# Designing a minibinder for a DUF1572 domain-containing protein from an Acidobacteriota bacterium

Target sequence: MDGPVAGSAALGAAVLEESRRRLVTGFPAQVRDCLARLDDAQVWWRPHEQGNSVGNLVLHVCGSTRHFIGHIVGGSDYRRDRAAEFAERGPRPRPELLSILDETVEEMDRVLRGLDPARLLDVREVPREPAHTVLALVERTSHHWAVHTGQIVYATKALTAGGLGELWMKTMV

Starting binder: SVSDEDLKELFGLFIYYYQLAENDEERKNLFYWREWLIEKSNLSEEDKKEVYEIIEILDKKPELTDEEYDELVQKVEDIVKKR

Predicted complex (target, then binder):
Amino acid sequence: MDGPVAGSAALGAAVLEESRRRLVTGFPAQVRDCLARLDDAQVWWRPHEQGNSVGNLVLHVCGSTRHFIGHIVGGSDYRRDRAAEFAERGPRPRPELLSILDETVEEMDRVLRGLDPARLLDVREVPREPAHTVLALVERTSHHWAVHTGQIVYATKALTAGGLGELWMKTMV
Amino acid sequence: SVSDEDLKELFGLFIYYYQLAENDEERKNLFYWREWLIEKSNLSEEDKKEVYEIIEILDKKPELTDEEYDELVQKVEDIVKKR
Repeated sequence: MDGPVAGSAALGAAVLEESRRRLVTGFPAQVRDCLARLDDAQVWWRPHEQGNSVGNLVLHVCGSTRHFIGHIVGGSDYRRDRAAEFAERGPRPRPELLSILDETVEEMDRVLRGLDPARLLDVREVPREPAHTVLALVERTSHHWAVHTGQIVYATKALTAGGLGELWMKTMV
Repeated sequence: SVSDEDLKELFGLFIYYYQLAENDEERKNLFYWREWLIEKSNLSEEDKKEVYEIIEILDKKPELTDEEYDELVQKVEDIVKKR
């Protein structure tokens, strides 16, 4: 029985380290690279009126993270407006989006570093949902970043792929 | 124009991220970007029709078995190679 307690803290530390590798370094670096490849018009362009731009997806992943990691797990007073994340049409300059991204990642890093690896099964109340463990919220956030980082990468490659990138620039600008 | 290599890469990324999506809103957004890319490609109208038939299968079945996934990817690759 002695192994489970010591193993629990070691497992939690491994989970948090892997989570920070993806959430603090990996996914944000990909998003920054995408934003560096696009101009301000491309960041807010949408292929359909009901679709989402790269800019919408950046605001969305940041808003979700500040809600679940910053507020629910970390105790901040953040008040999310999810609808505003998708309603934004710009123009908002890329440095403003990069600032939002960096501030979100810094807050997430602080919260994750502050977690006790032996207590990841502690429960948090989540509005309009059943209560979730801290572990579940961290894993949910990692999955959410993976999905939306992928959408951002896909859109960025579509906007900048050879002839499509060139054609797109001529029709938008 | 969109090269065959770009099309292959973008379809691979699409299918990968499509399966990661947690809800229909996220999947639908990926469809809008992919459809725009197909329309801007150098594919013939006949080949575009075949690709759209594959897309319709994906729209009705958001979770694929590994075998179904491989079959759809192979169909797209065959279409692209025939250009």

All structures and binding effects here, however plausible, are computed rather than measured.

## Candidate 1

Binder Leu13 goes to Lys, Tyr32 to Leu and Leu37 to Ala. The starting design has no reliable placement, so their contacts are unknown. Is predicted binding tightened or loosened?

Prediction: Loosened, by the look of it. This candidate also lacks a dependable pose, so contacts offer no explanation. The start remains the running best.

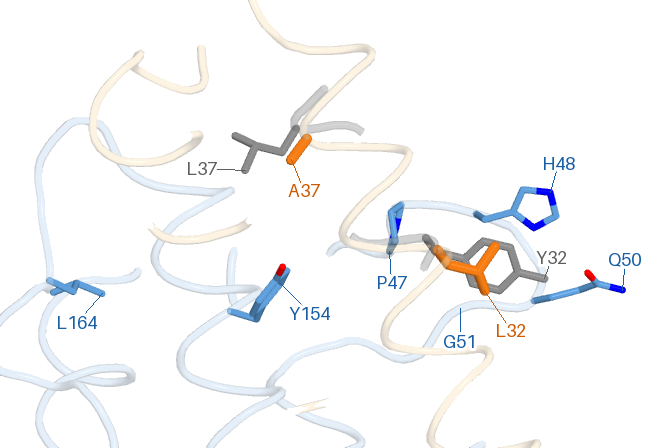
Tyr32 to Leu and Leu37 to Ala, with target Pro47, His48 and Tyr154; old side chains are gray, new ones orange and target residues blue. Only one of the repeated predictions is pictured each time, with dashes for its possible hydrogen bonds; only those that persist from model to model count as bonds in the text.

## Candidate 2

Asp6 and Leu13, in the still unplaced first helix, both go to Glu. Hypothetically, would binding be worse or better?

Prediction: Better, and both mutations are kept. A pose emerges: Glu6 touches target Ala161 and hydrogen-bonds to the Gly162 backbone, while Glu13 forms a salt bridge with target Lys157. Either could help anchor the helix.

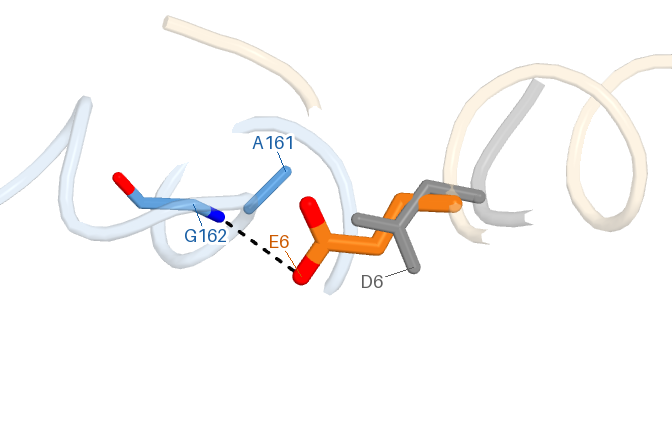
Asp6 to Glu, with target Ala161 and Gly162.

## Candidate 3

Glu13 and Glu26 both go to Asp. Glu13 pairs with target Lys157; Glu26, in helix 2, contacts target Val147, His148 and Gln151. Claim: this candidate should outbind the running best. Agree or disagree?

Prediction: Disagree; it is about equal, and is not kept. Asp13 holds the salt bridge and touches target Tyr154, while Asp26 retains only a backbone hydrogen bond to Gln151. Shorter acids seem tolerable at this stage.

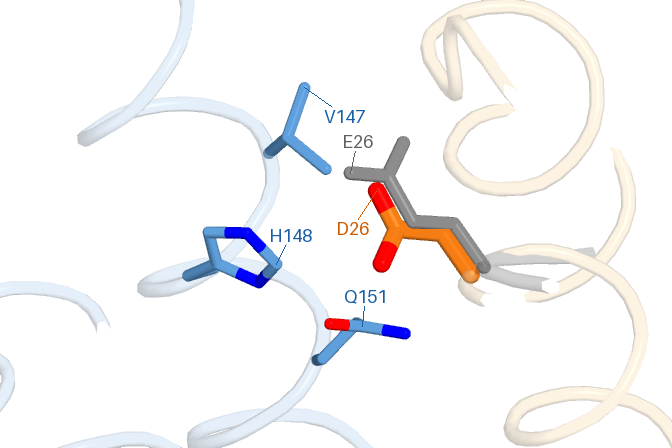
Glu26 to Asp, with target Val147, His148 and Gln151.

## Candidate 4

Loop residue Glu22, hydrogen-bonded to target His143, goes to Arg. Arg34, lying against target Tyr154, goes to Met. Where does this candidate stand relative to the running best?

Prediction: Far ahead, and both mutations stay. Arg22 lies along target His143 and Val147 and hydrogen-bonds to His148; Met34 only grazes Tyr154. Arginine's reach may help, as may removing a positive charge from a binder facing target Lys157.

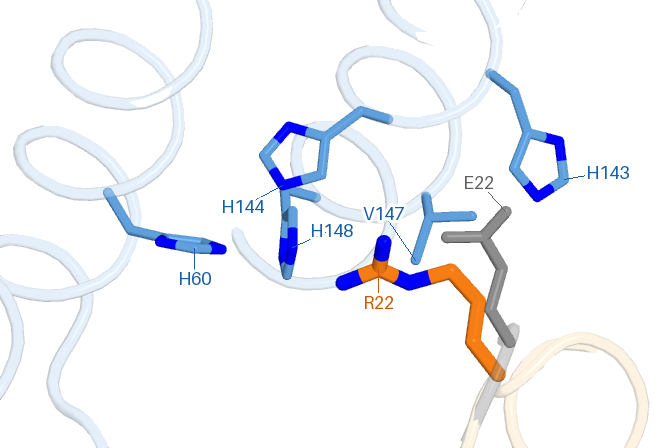
Glu22 to Arg, with target His143, Val147 and His148.

## Candidate 5

Glu13 goes to Asp and Phe14 to Val. Both rest on target Tyr154, and Glu13 also pairs with Lys157. Would this candidate be expected to bind less well?

Prediction: Yes, less well. Both still touch Tyr154 and the salt bridge survives, but binder Leu30 and Leu37 lose contacts. Since Asp13 was tolerated earlier, losing the phenyl ring is the likelier cause.

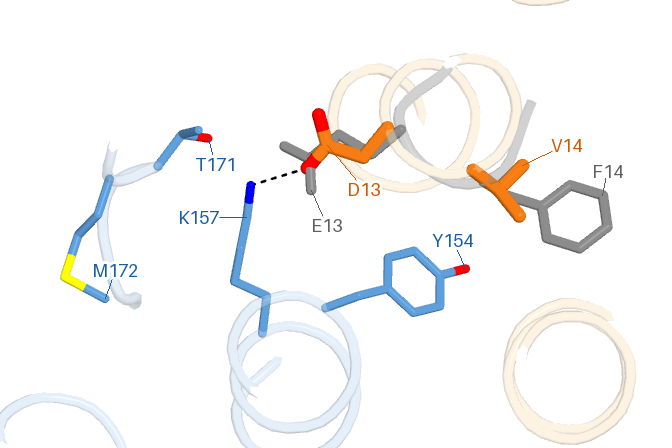
Glu13 to Asp and Phe14 to Val, with target Tyr154 and Lys157.

## Candidate 6

Glu35 in helix 2 goes to Leu, and Tyr52 in helix 3 to Arg. Neither has a lasting target contact. Does modelled binding tighten or loosen?

Prediction: It appears to tighten, and both are kept. The new residues also stay off the target, so any effect is presumably indirect. Binder Leu10 and Glu26 gain backbone hydrogen bonds to target Tyr154 and Gln151 respectively, while Arg22 loses its bond to His148.

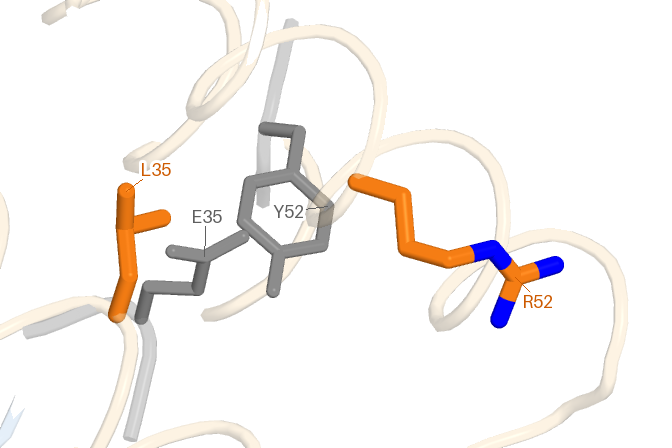
Glu35 to Leu and Tyr52 to Arg, with no target residue close enough to draw.

## Candidate 7

Ser1 goes to Ile, Trp33 to Val and Lys40 to Val. Ser1 brushes target Gly162. Trp33 contacts target Trp45, Pro47, Tyr154, Ala155, Ala158 and Leu159 and hydrogen-bonds to the Asn52 backbone; Lys40 bonds to the Ala158 backbone. In principle, would binding be worse or better?

Prediction: Much worse. Val33 reaches only Pro47 and Tyr154, Val40 trades its hydrogen bond for contact with target Leu164, and Ile1 remains peripheral. Valine probably leaves tryptophan's hydrophobic pocket underfilled.

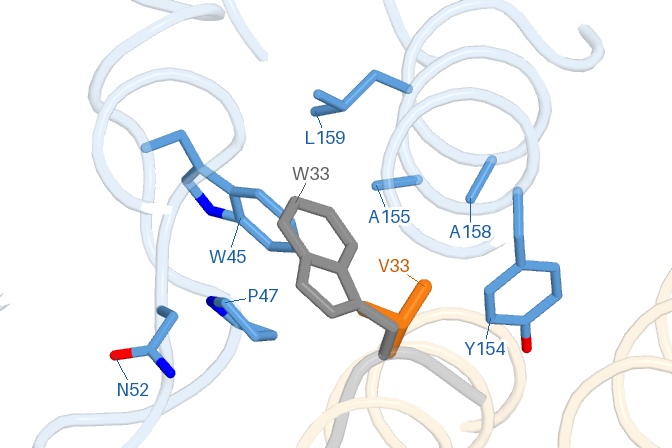
Trp33 to Val, with target Trp45, Pro47, Asn52, Tyr154 and Leu159.

## Candidate 8

Leu20, which skims target Val147, goes to Met. Glu39 goes to Lys and Lys60 to Asn, both lacking steady target contacts. Claim: this should be a better binder. Agree or disagree?

Prediction: Agree, it binds better, and all three are kept. Met20 settles against target Ala146, and binder Asp59 gains packing with target His48 and Gln50. Methionine's flexibility may improve the fit, though the other mutations, still off the target, could contribute.

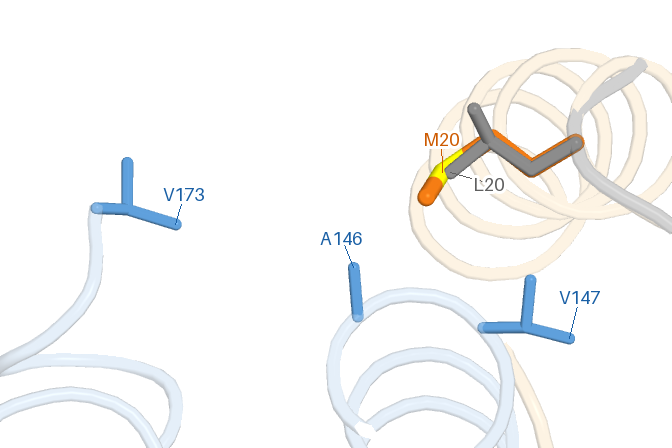
Leu20 to Met, with target Ala146 and Val147.

## Candidate 9

Trp33, filling the pocket between target Trp45 and Tyr154, goes to Met. Lys40, bonded to the target's Ala158 backbone, goes to Ile. How does this compare with the running best?

Prediction: Far behind. Met33 keeps most of the packing but loses target Leu159 and the Asn52 hydrogen bond, and Ile40 makes no lasting contact. Hydrophobicity alone seems insufficient, since neither new side chain can donate a hydrogen bond.

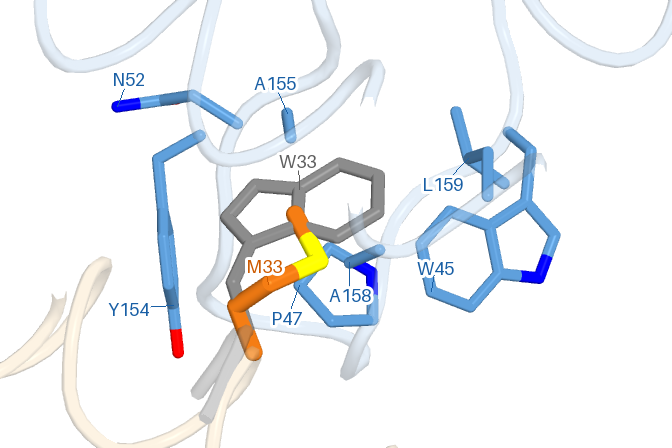
Trp33 to Met, with target Trp45, Asn52, Tyr154 and Leu159.

## Candidate 10

Glu6, bonded to the target's Gly162 backbone, goes to Val. Asp59, which hydrogen-bonds to target His48 and touches Gln50, goes to Thr. Should this bind less well?

Prediction: Yes, far less well. Val6 merely touches target Ala161, and Thr59 loses its hold on the target. Removing polar anchors from both helix 1 and helix 3 probably explains the drop.

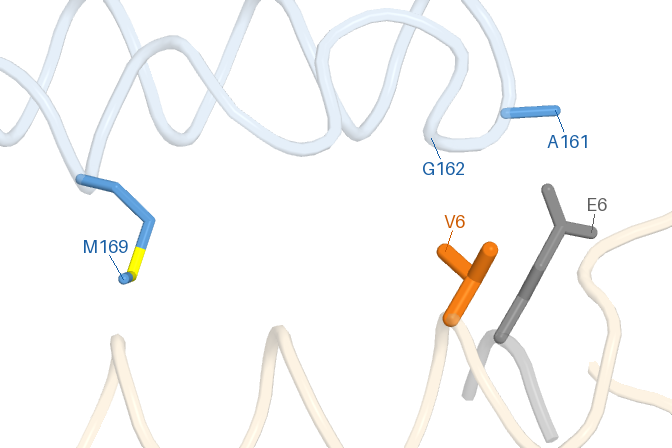
Glu6 to Val, with target Ala161 and Gly162.

## Candidate 11

Glu6 goes to Thr, Met20 to Ile and Tyr32 to Gln. Glu6 bonds to target Gly162, Met20 touches Ala146, and Tyr32 covers the loop residues Pro47, His48, Gln50 and Gly51. Is predicted binding tightened or loosened?

Prediction: Greatly loosened, it seems. The binder no longer has a reliable placement. Disturbing three separate patches may be too much, and no single mutation can be blamed.

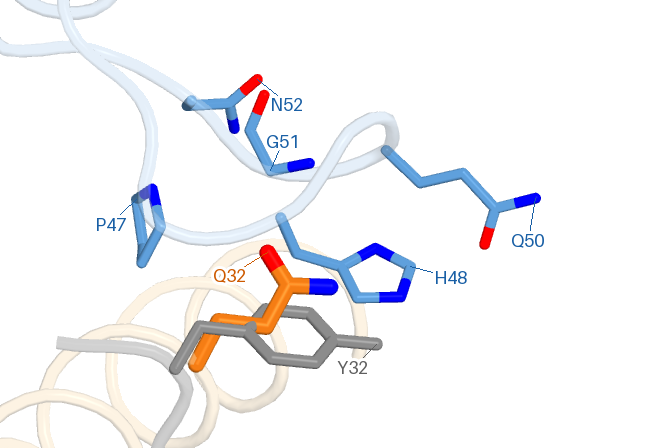
Tyr32 to Gln, with target Pro47, His48, Gln50 and Gly51.

## Candidate 12

Phe14, against target Tyr154, goes to Val. Glu25, salt-bridged to target Arg82, goes to Gln. Hypothetically, is the result a worse or better binder?

Prediction: Much worse. Val14 still touches Tyr154, but neutral Gln25 swaps the salt bridge for a hydrogen bond to the target's Gln50 backbone. Binder Glu6 and Leu10 also lose hydrogen bonds. The missing charge may compound the cost of a smaller residue 14.

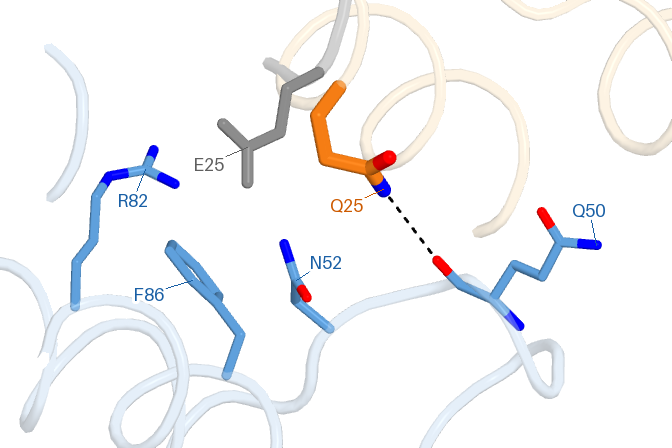
Glu25 to Gln, with target Gln50 and Arg82.

## Candidate 13

Glu26, contacting target Val147, His148 and Gln151, goes to Asp. Tyr32, on the target's Pro47–Gly51 loop, goes to Trp. Claim: modelled binding improves. Agree or disagree?

Prediction: Disagree; it binds worse. Asp26 again keeps only the Gln151 bond. Trp32 touches the same residues as tyrosine, while binder Asp59 loses packing against His48. The bulkier ring may crowd the loop, or Glu26's length may matter more now.

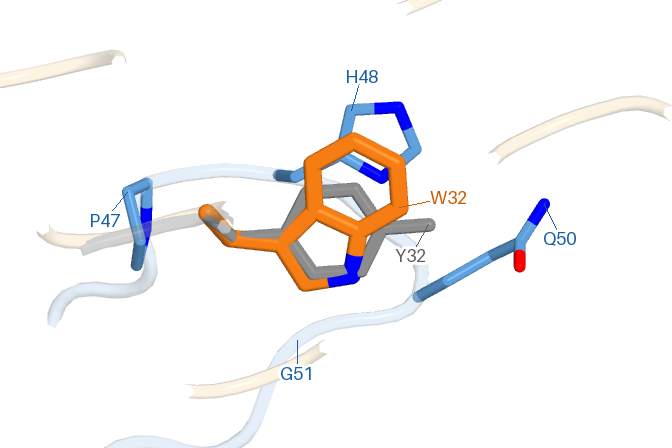
Tyr32 to Trp, with target Pro47, His48, Gln50 and Gly51.

## Candidate 14

Tyr17, against target Gly150 and Tyr154, goes to Glu. Asn29, hydrogen-bonded to the target's Asn52 backbone, goes to His. Where does this stand against the running best?

Prediction: Behind it. Glu17 loses Tyr154. His29 touches target Asn52, Leu57 and Gln151 but forms no hydrogen bond, and binder Leu30 loses its packing. The added contacts apparently cannot offset these losses.

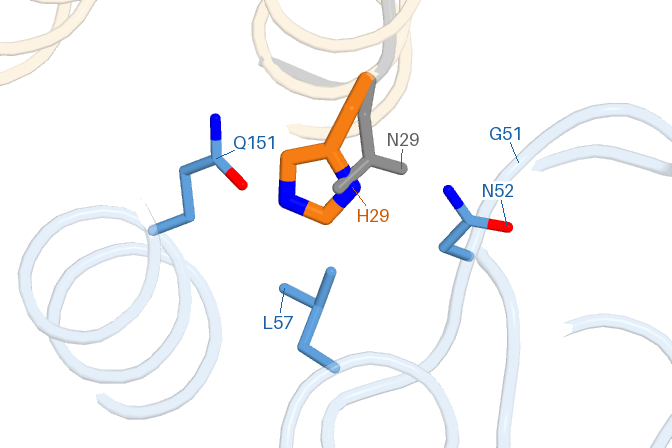
Asn29 to His, with target Asn52, Leu57 and Gln151.

## Candidate 15

Ser1, barely reaching target Gly162, goes to Val. Arg22, along target His143 and Val147, goes to Tyr. Would binding be expected to weaken?

Prediction: Yes, it weakens. Val1 stays marginal, while Tyr22 keeps arginine's contacts and adds target His144 and a hydrogen bond to His143. Those local gains do not explain the result; binder Leu10 and Glu26 losing their backbone hydrogen bonds might.

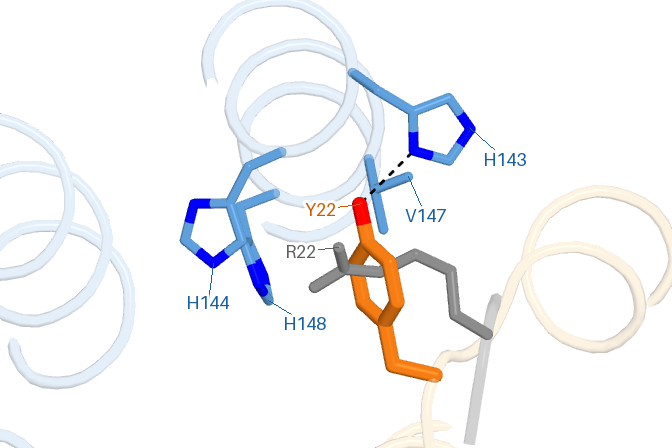
Arg22 to Tyr, with target His143, His144 and Val147.

## Candidate 16

Tyr32, on the target's Pro47–Gly51 loop, goes to Asn. Trp36, against target Trp45, Pro47, Ala158 and Leu159, goes to Phe. Is computed binding tightened or loosened?

Prediction: Greatly loosened, by the look of it. Asn32 touches only His48, Phe36 loses Leu159, and binder Trp33 and Asp59 lose hydrogen bonds. The smaller side chains probably leave the loop poorly supported.

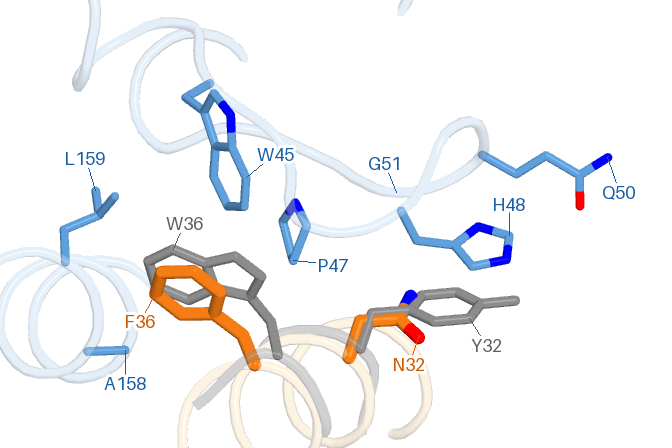
Trp36 to Phe and Tyr32 to Asn, with target Trp45, Pro47, His48 and Leu159.

## The overall best design

Candidate 8 is the overall best, with a confidently modelled interface and far better predicted binding than the start. It carries Asp6 to Glu, Leu13 to Glu, Leu20 to Met, Glu22 to Arg, Arg34 to Met, Glu35 to Leu, Glu39 to Lys, Tyr52 to Arg and Lys60 to Asn.

Final binder: SVSDEELKELFGEFIYYYQMARNDEERKNLFYWMLWLIKKSNLSEEDKKEVREIIEILDNKPELTDEEYDELVQKVEDIVKKR

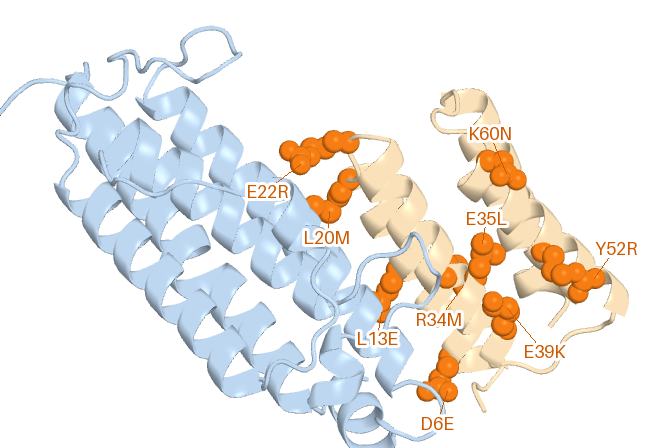
The final complex, with the target pale blue, the binder pale orange and side chains that differ from the start as orange spheres.

## What this target wants

Because mutations came in groups, individual preferences are inferred. The predictions favor an aromatic core on helix 2: Trp33 and Trp36 against target Trp45, Pro47, Ala158 and Leu159, with Tyr32 over the Pro47–Gly51 loop. On helix 1, they favor Phe14 and Tyr17 against target Tyr154, and flexible Met20 beside Ala146. Long Arg22 suits the target's His143 and Val147.

Around this core, they favor acids at binder positions 13, 25, 26 and 59, facing target Lys157, Arg82, His148 and His48 respectively. Glu6, Asn29 and Lys40 supply hydrogen bonds to the target's backbone.

They disfavor shrinking the aromatics, neutralizing the acids or replacing hydrogen-bonding side chains with hydrophobic ones. Extra bulk is no guarantee either: candidates with Tyr22, His29 or Trp32 lose contacts elsewhere and are predicted to bind less well.